# Mutating a nanobody against HypA

A tyrosine on a beta strand, with a helix lying alongside it, marked the site in this study. It belongs to HypA, a hydrogenase maturation factor from Desulfovibrionaceae, and the binder was a 124-residue nanobody. Nothing was tested at the bench: the structures and all changes in binding came from computation.

Target sequence: MHEMSIAQSLLTLVEQELQQRPGSRCTVIRVAHGTLANLVPEAFELAVEALTIGGPMQGVRLELRLVPLRIKCRSCGHEFEPEQKRLGPPLYPCPQCDEELGHTLVQGKELYLESLEIETD

Starting nanobody: DVQLVESGGGLVHPGGSLRLSCAASGRTSSIKVMGWFRQAPGKDREFVAAINRDDGSAYYADSVQGRFTISRDNDKNSVYLQMNSLKPEDTAVYYCAASSVNIISLRPSNYAYWGRGTQVTVSS

Residues are numbered sequentially along each chain, without an antibody numbering scheme. Each round made a mutation in the nanobody and compared it with the reference, the best design up to that point.

## N110->Q

We began in CDR3, where N110 rested on the target's L13 and hydrogen-bonded to its backbone and to Q16. Lengthening it to glutamine was predicted to be strongly deleterious. The complex could not be placed reliably, perhaps because an extra carbon carried the amide past its partners.

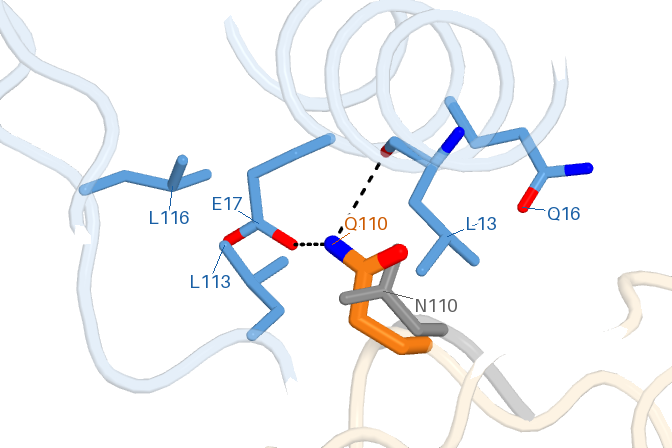
N110->Q near the target's L13, Q16 and E17, with the old side chain gray, the new one orange and target residues blue. In every panel, a dashed line is a polar contact in that particular model; the text counts only contacts that most of the models share.

## S105->K

S105 only grazed the target's L13 and L113. With lysine there, computed binding fell sharply, and no dependable pose emerged. A long, charged side chain probably had no place beside those leucines.

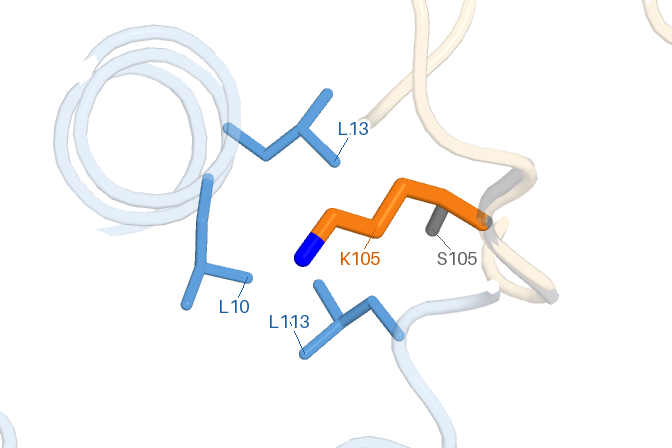
S105->K laid onto the earlier design's pose, with the target's L10, L13 and L113.

## R107->E

R107 lay against the target's E17 and L116 and formed a salt bridge with E17, although it was also near the like-charged R21. The glutamate variant was expected to be a weaker binder. It still touched E17, but now acid faced acid, a likely source of repulsion.

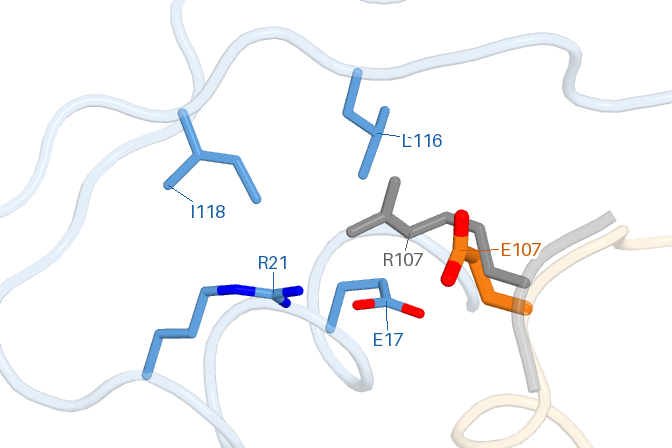
R107->E with the target's E17, R21 and L116.

## R107->G

Glycine removed the side chain that reached the target's E17 and L116. This was predicted to be harmful. G107 hardly met E17, and the target's Y112 lost both its hydrogen bond to the binder's Y59 and its contact with the binder's L106. The cost may have been spread across these losses.

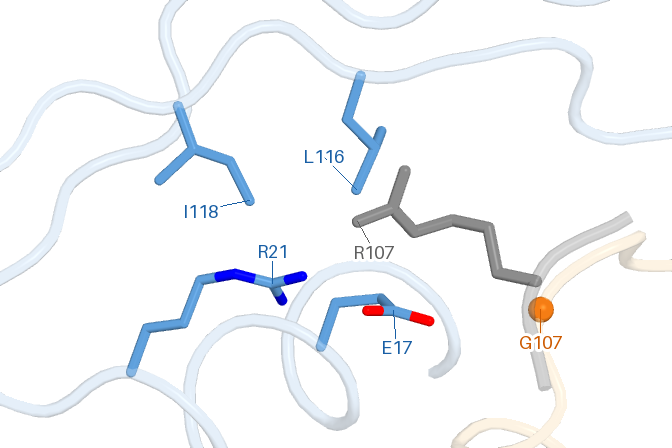
R107->G with the target's E17, R21 and L116.

## I104->Y

I104 leaned on the target's Y112, and its backbone hydrogen-bonded to the backbone of L113. Tyrosine drove computed binding far down. Both interactions survived, so the contacts did not explain the drop, though the ring may have been too bulky.

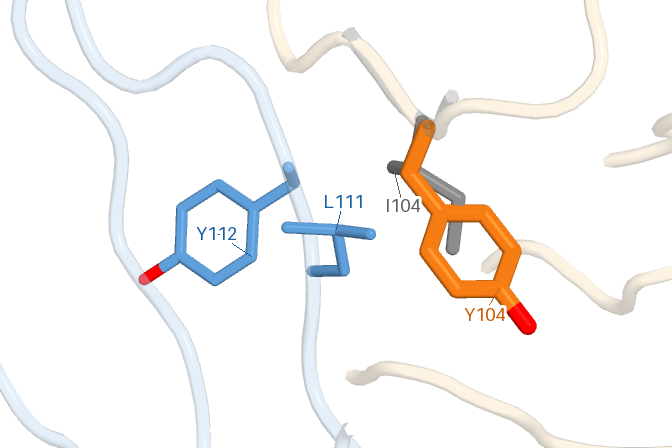
I104->Y with the target's L111 and Y112.

## I104->V

Next, the same isoleucine beside the target's Y112 was trimmed to valine, a change predicted to be neutral. V104 kept both interactions. The binder's L106 gained a backbone hydrogen bond to the target's L113, while the binder's Y59 lost its bond to Y112. A compact, branched side chain seemed sufficient, but the reference stayed unchanged.

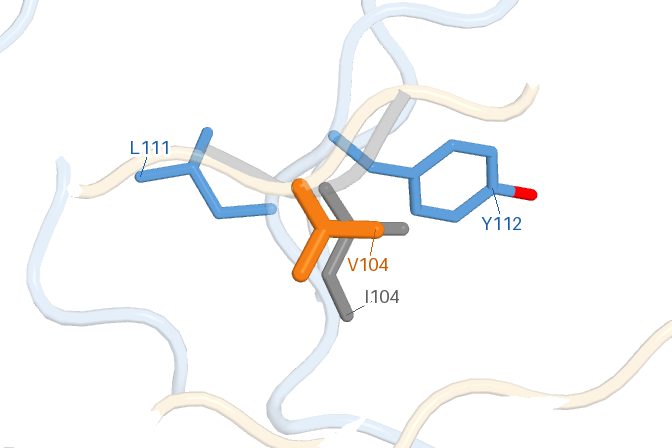
I104->V with the target's L111 and Y112.

## S105->D

The serine that brushed the target's L13 and L113 now became aspartate. This variant was expected to be a much weaker binder, and its pose was uncertain. Charges of both signs had fared badly, suggesting a spot too tight or too nonpolar for either.

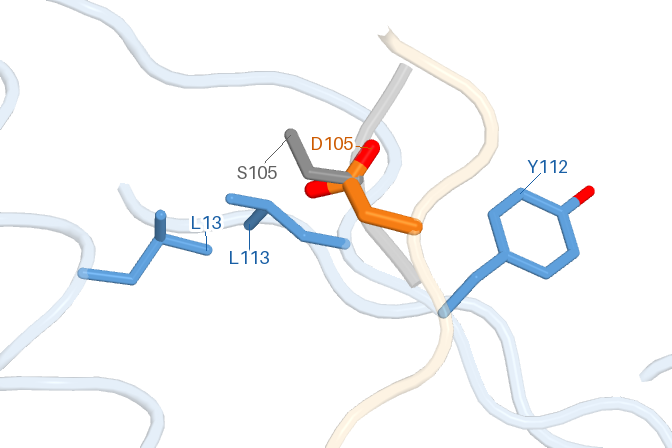
S105->D with the target's L13, Y112 and L113.

## R107->S

Serine replaced the arginine that paired with the target's E17. The mutation was predicted to be harmless, though not enough to displace the reference. S107 hydrogen-bonded to E17, which may have stood in for the salt bridge, even as the same Y112 contacts vanished as with glycine.

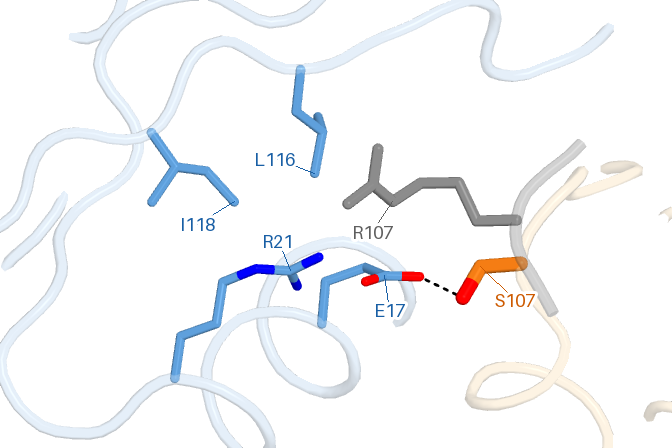
R107->S with the target's E17, R21 and L116.

## R107->T

Threonine offered another hydroxyl in place of the bridge to the target's E17. Computed binding went down. T107 made only glancing contact with E17, and the binder's Y59 lost its hydrogen bond. The branched side chain perhaps could not aim its hydroxyl as serine had.

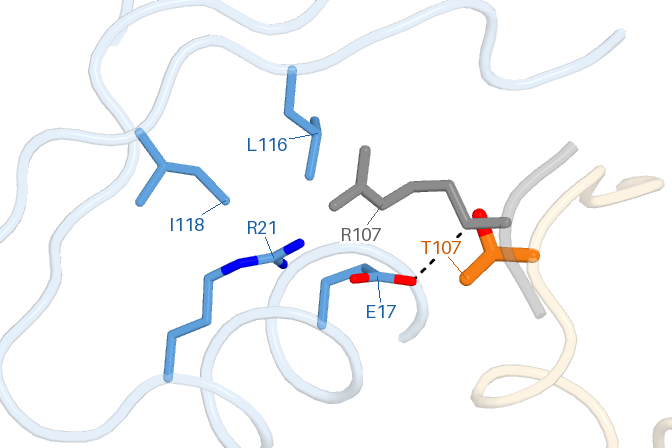
R107->T with the target's E17, R21 and L116.

## S109->R

S109 hydrogen-bonded to the target's E17 and, through its backbone, to Q20. Arginine left computed binding about level, and the reference stood. R109 stretched along E17, Q20 and R21 and hydrogen-bonded to Q20. These contacts may have been offset by the nearby positive charge of R21 and by the binder's N110 losing its bond to the target's Q16.

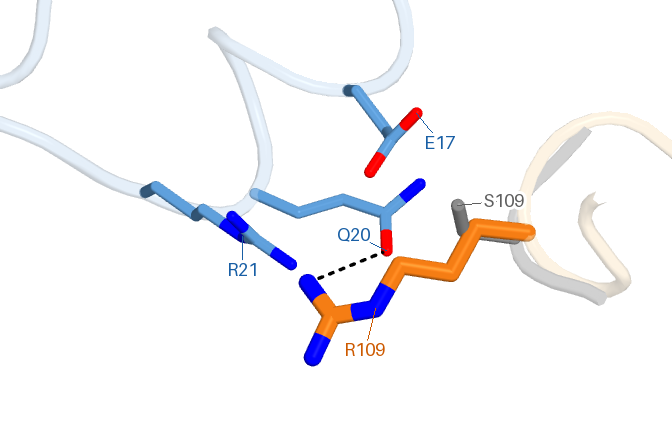
S109->R with the target's E17, Q20 and R21.

## I103->T

I103 nestled among the target's I6, S9, L10, L13 and Y112, between helix and strand. Threonine was predicted to be severely harmful, and no trustworthy pose was found. Its hydroxyl probably suited this largely hydrophobic pocket poorly.

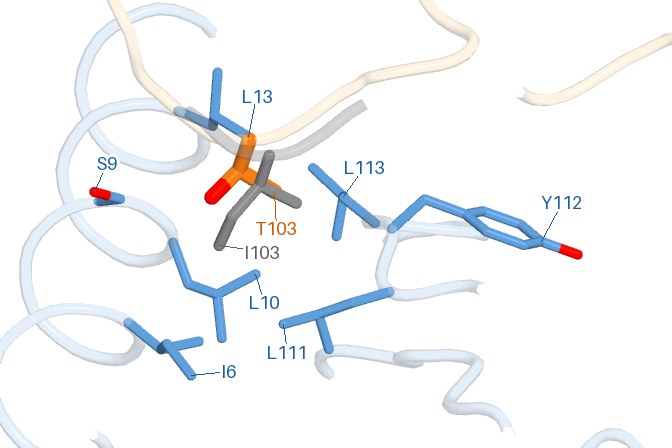
I103->T with the target's I6, S9, L10, L13 and Y112.

## Y59->H

In CDR2, Y59 lay against the target's Y112 and hydrogen-bonded to it. With histidine, computed binding went up, and this design became the reference. H59 kept the contact without the hydrogen bond. The smaller ring may have fitted better, but the contacts alone did not account for the gain.

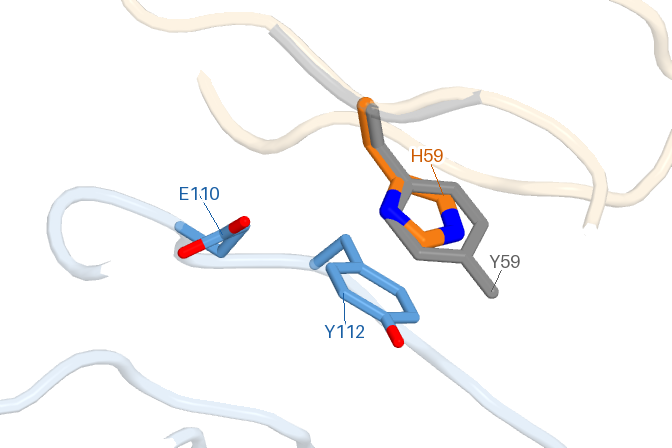
Y59->H with the target's E110 and Y112.

## R107->G with H59 in place

R107, still bridged to the target's E17, was again changed to glycine. This time the mutation was predicted to be neutral, and the reference kept its arginine. G107 made no lasting contact with the target. Evidently the salt bridge was dispensable here, possibly because glycine no longer disturbed the contacts around the target's Y112.

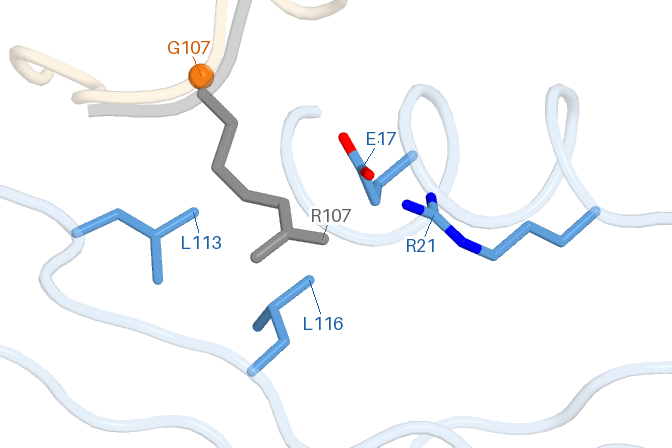
R107->G in the H59 design, with the target's E17, R21 and L116.

## S57->W

S57, also in CDR2, touched the target's K109. Tryptophan there was predicted to be deleterious, although it spread over the target's L105, Q107, K109 and E110. The wider contact did not explain the loss; the large ring may have fitted awkwardly.

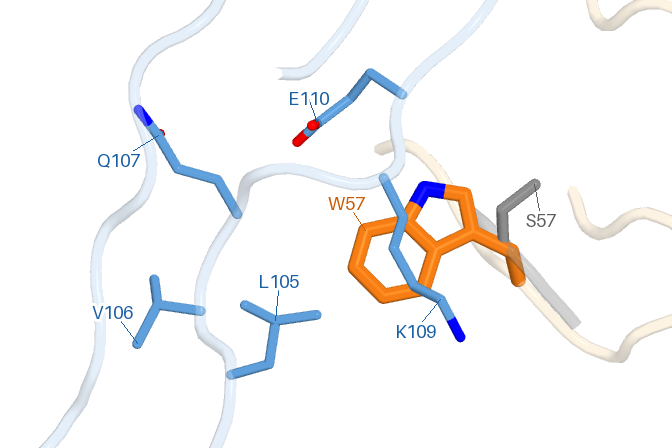
S57->W with the target's L105, Q107, K109 and E110.

## I103->V

We returned to the isoleucine in the pocket formed by the target's I6, S9, L10, L13 and Y112. Valine was predicted to be harmless, and the reference was retained. V103 no longer reached I6 or L10 but held on to the rest. Since valine and threonine are similar in shape, nonpolar character seemed to matter more than filling the pocket.

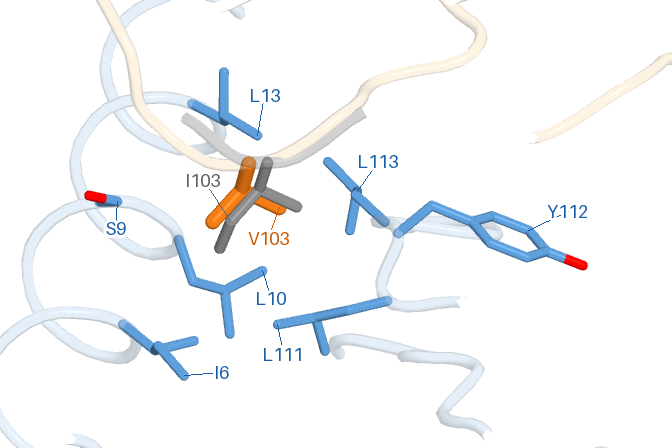
I103->V with the target's I6, S9, L10, L13 and Y112.

## V101->K

V101 in CDR3 sat on the target's helix at S9, T12 and L13. The lysine variant was expected to be a stronger binder and became the reference, keeping H59. K101 covered the same residues, probably with the hydrocarbon part of its side chain, and formed no salt bridge. The binder's N102 gained contact with the target's I6 and hydrogen bonds to S5 and S9, so the benefit may have been indirect.

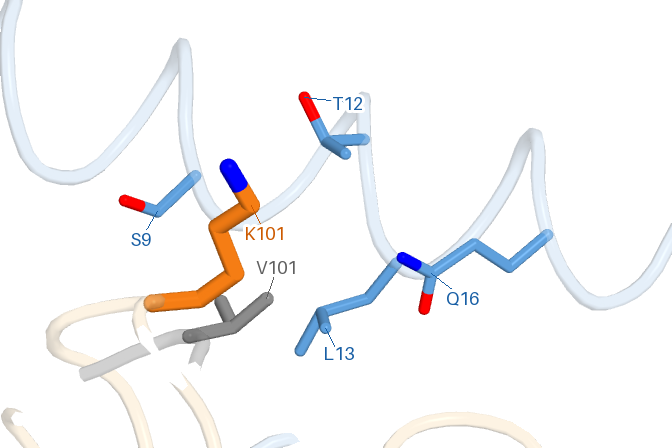
V101->K with the target's S9, T12, L13 and Q16.

## S57->T

The serine against the target's K109 then became threonine. This was predicted to be beneficial and was carried forward. T57 touched the target's A37, K109, E110 and L111, and the binder's A58 gained a backbone-to-backbone hydrogen bond with K109. Unlike tryptophan, a small branched residue may have settled CDR2 against the target. The gain came even though the binder's N102 lost its contact with I6 and its side-chain bonds to S5 and S9.

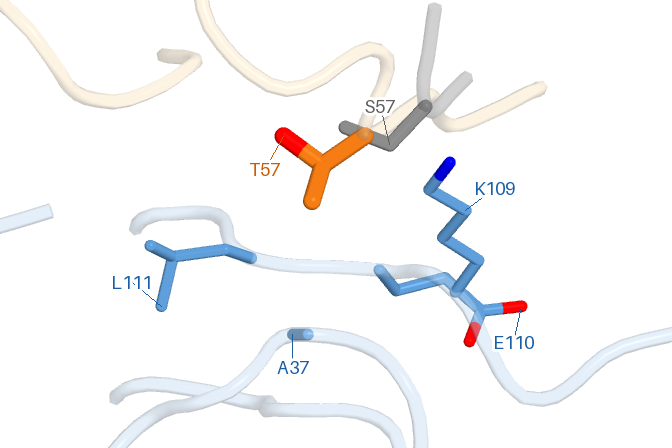
S57->T with the target's A37, K109, E110 and L111.

## The resulting design

The best design overall carried S57->T/Y59->H/V101->K. It was expected to be a much stronger binder than the starting nanobody, and its interface was modelled with confidence.

Final nanobody: DVQLVESGGGLVHPGGSLRLSCAASGRTSSIKVMGWFRQAPGKDREFVAAINRDDGTAHYADSVQGRFTISRDNDKNSVYLQMNSLKPEDTAVYYCAASSKNIISLRPSNYAYWGRGTQVTVSS

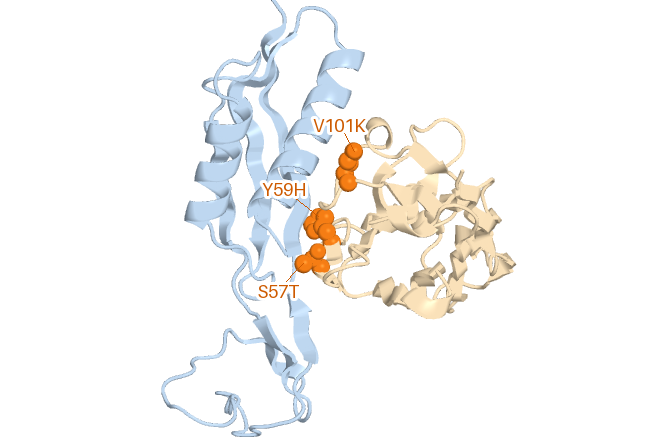
The whole final complex, with the target pale blue, the binder pale orange and the side chains that differ from the start as orange spheres.

## What this target wants from a binder

The predictions favored a CDR3 anchored between the target's helix and its Y112 strand. Binder positions 103 and 104 called for isoleucine or valine, with the backbone of 104 paired to the target's L113. Serine at 105 and asparagine at 110 were best left alone, and lysine suited 101, lying along the helix.

In CDR2, the predictions preferred threonine at 57, against the target's K109 to L111, and histidine at 59, against Y112. The polar edge near the target's E17 was more forgiving: arginine or serine served at binder positions 107 and 109, and glycine was tolerated at 107 once H59 was present.

The changes to avoid were a polar side chain at 103, a bulky ring at 57 or 104, a charge at 105, a longer amide at 110, and glutamate or threonine at 107.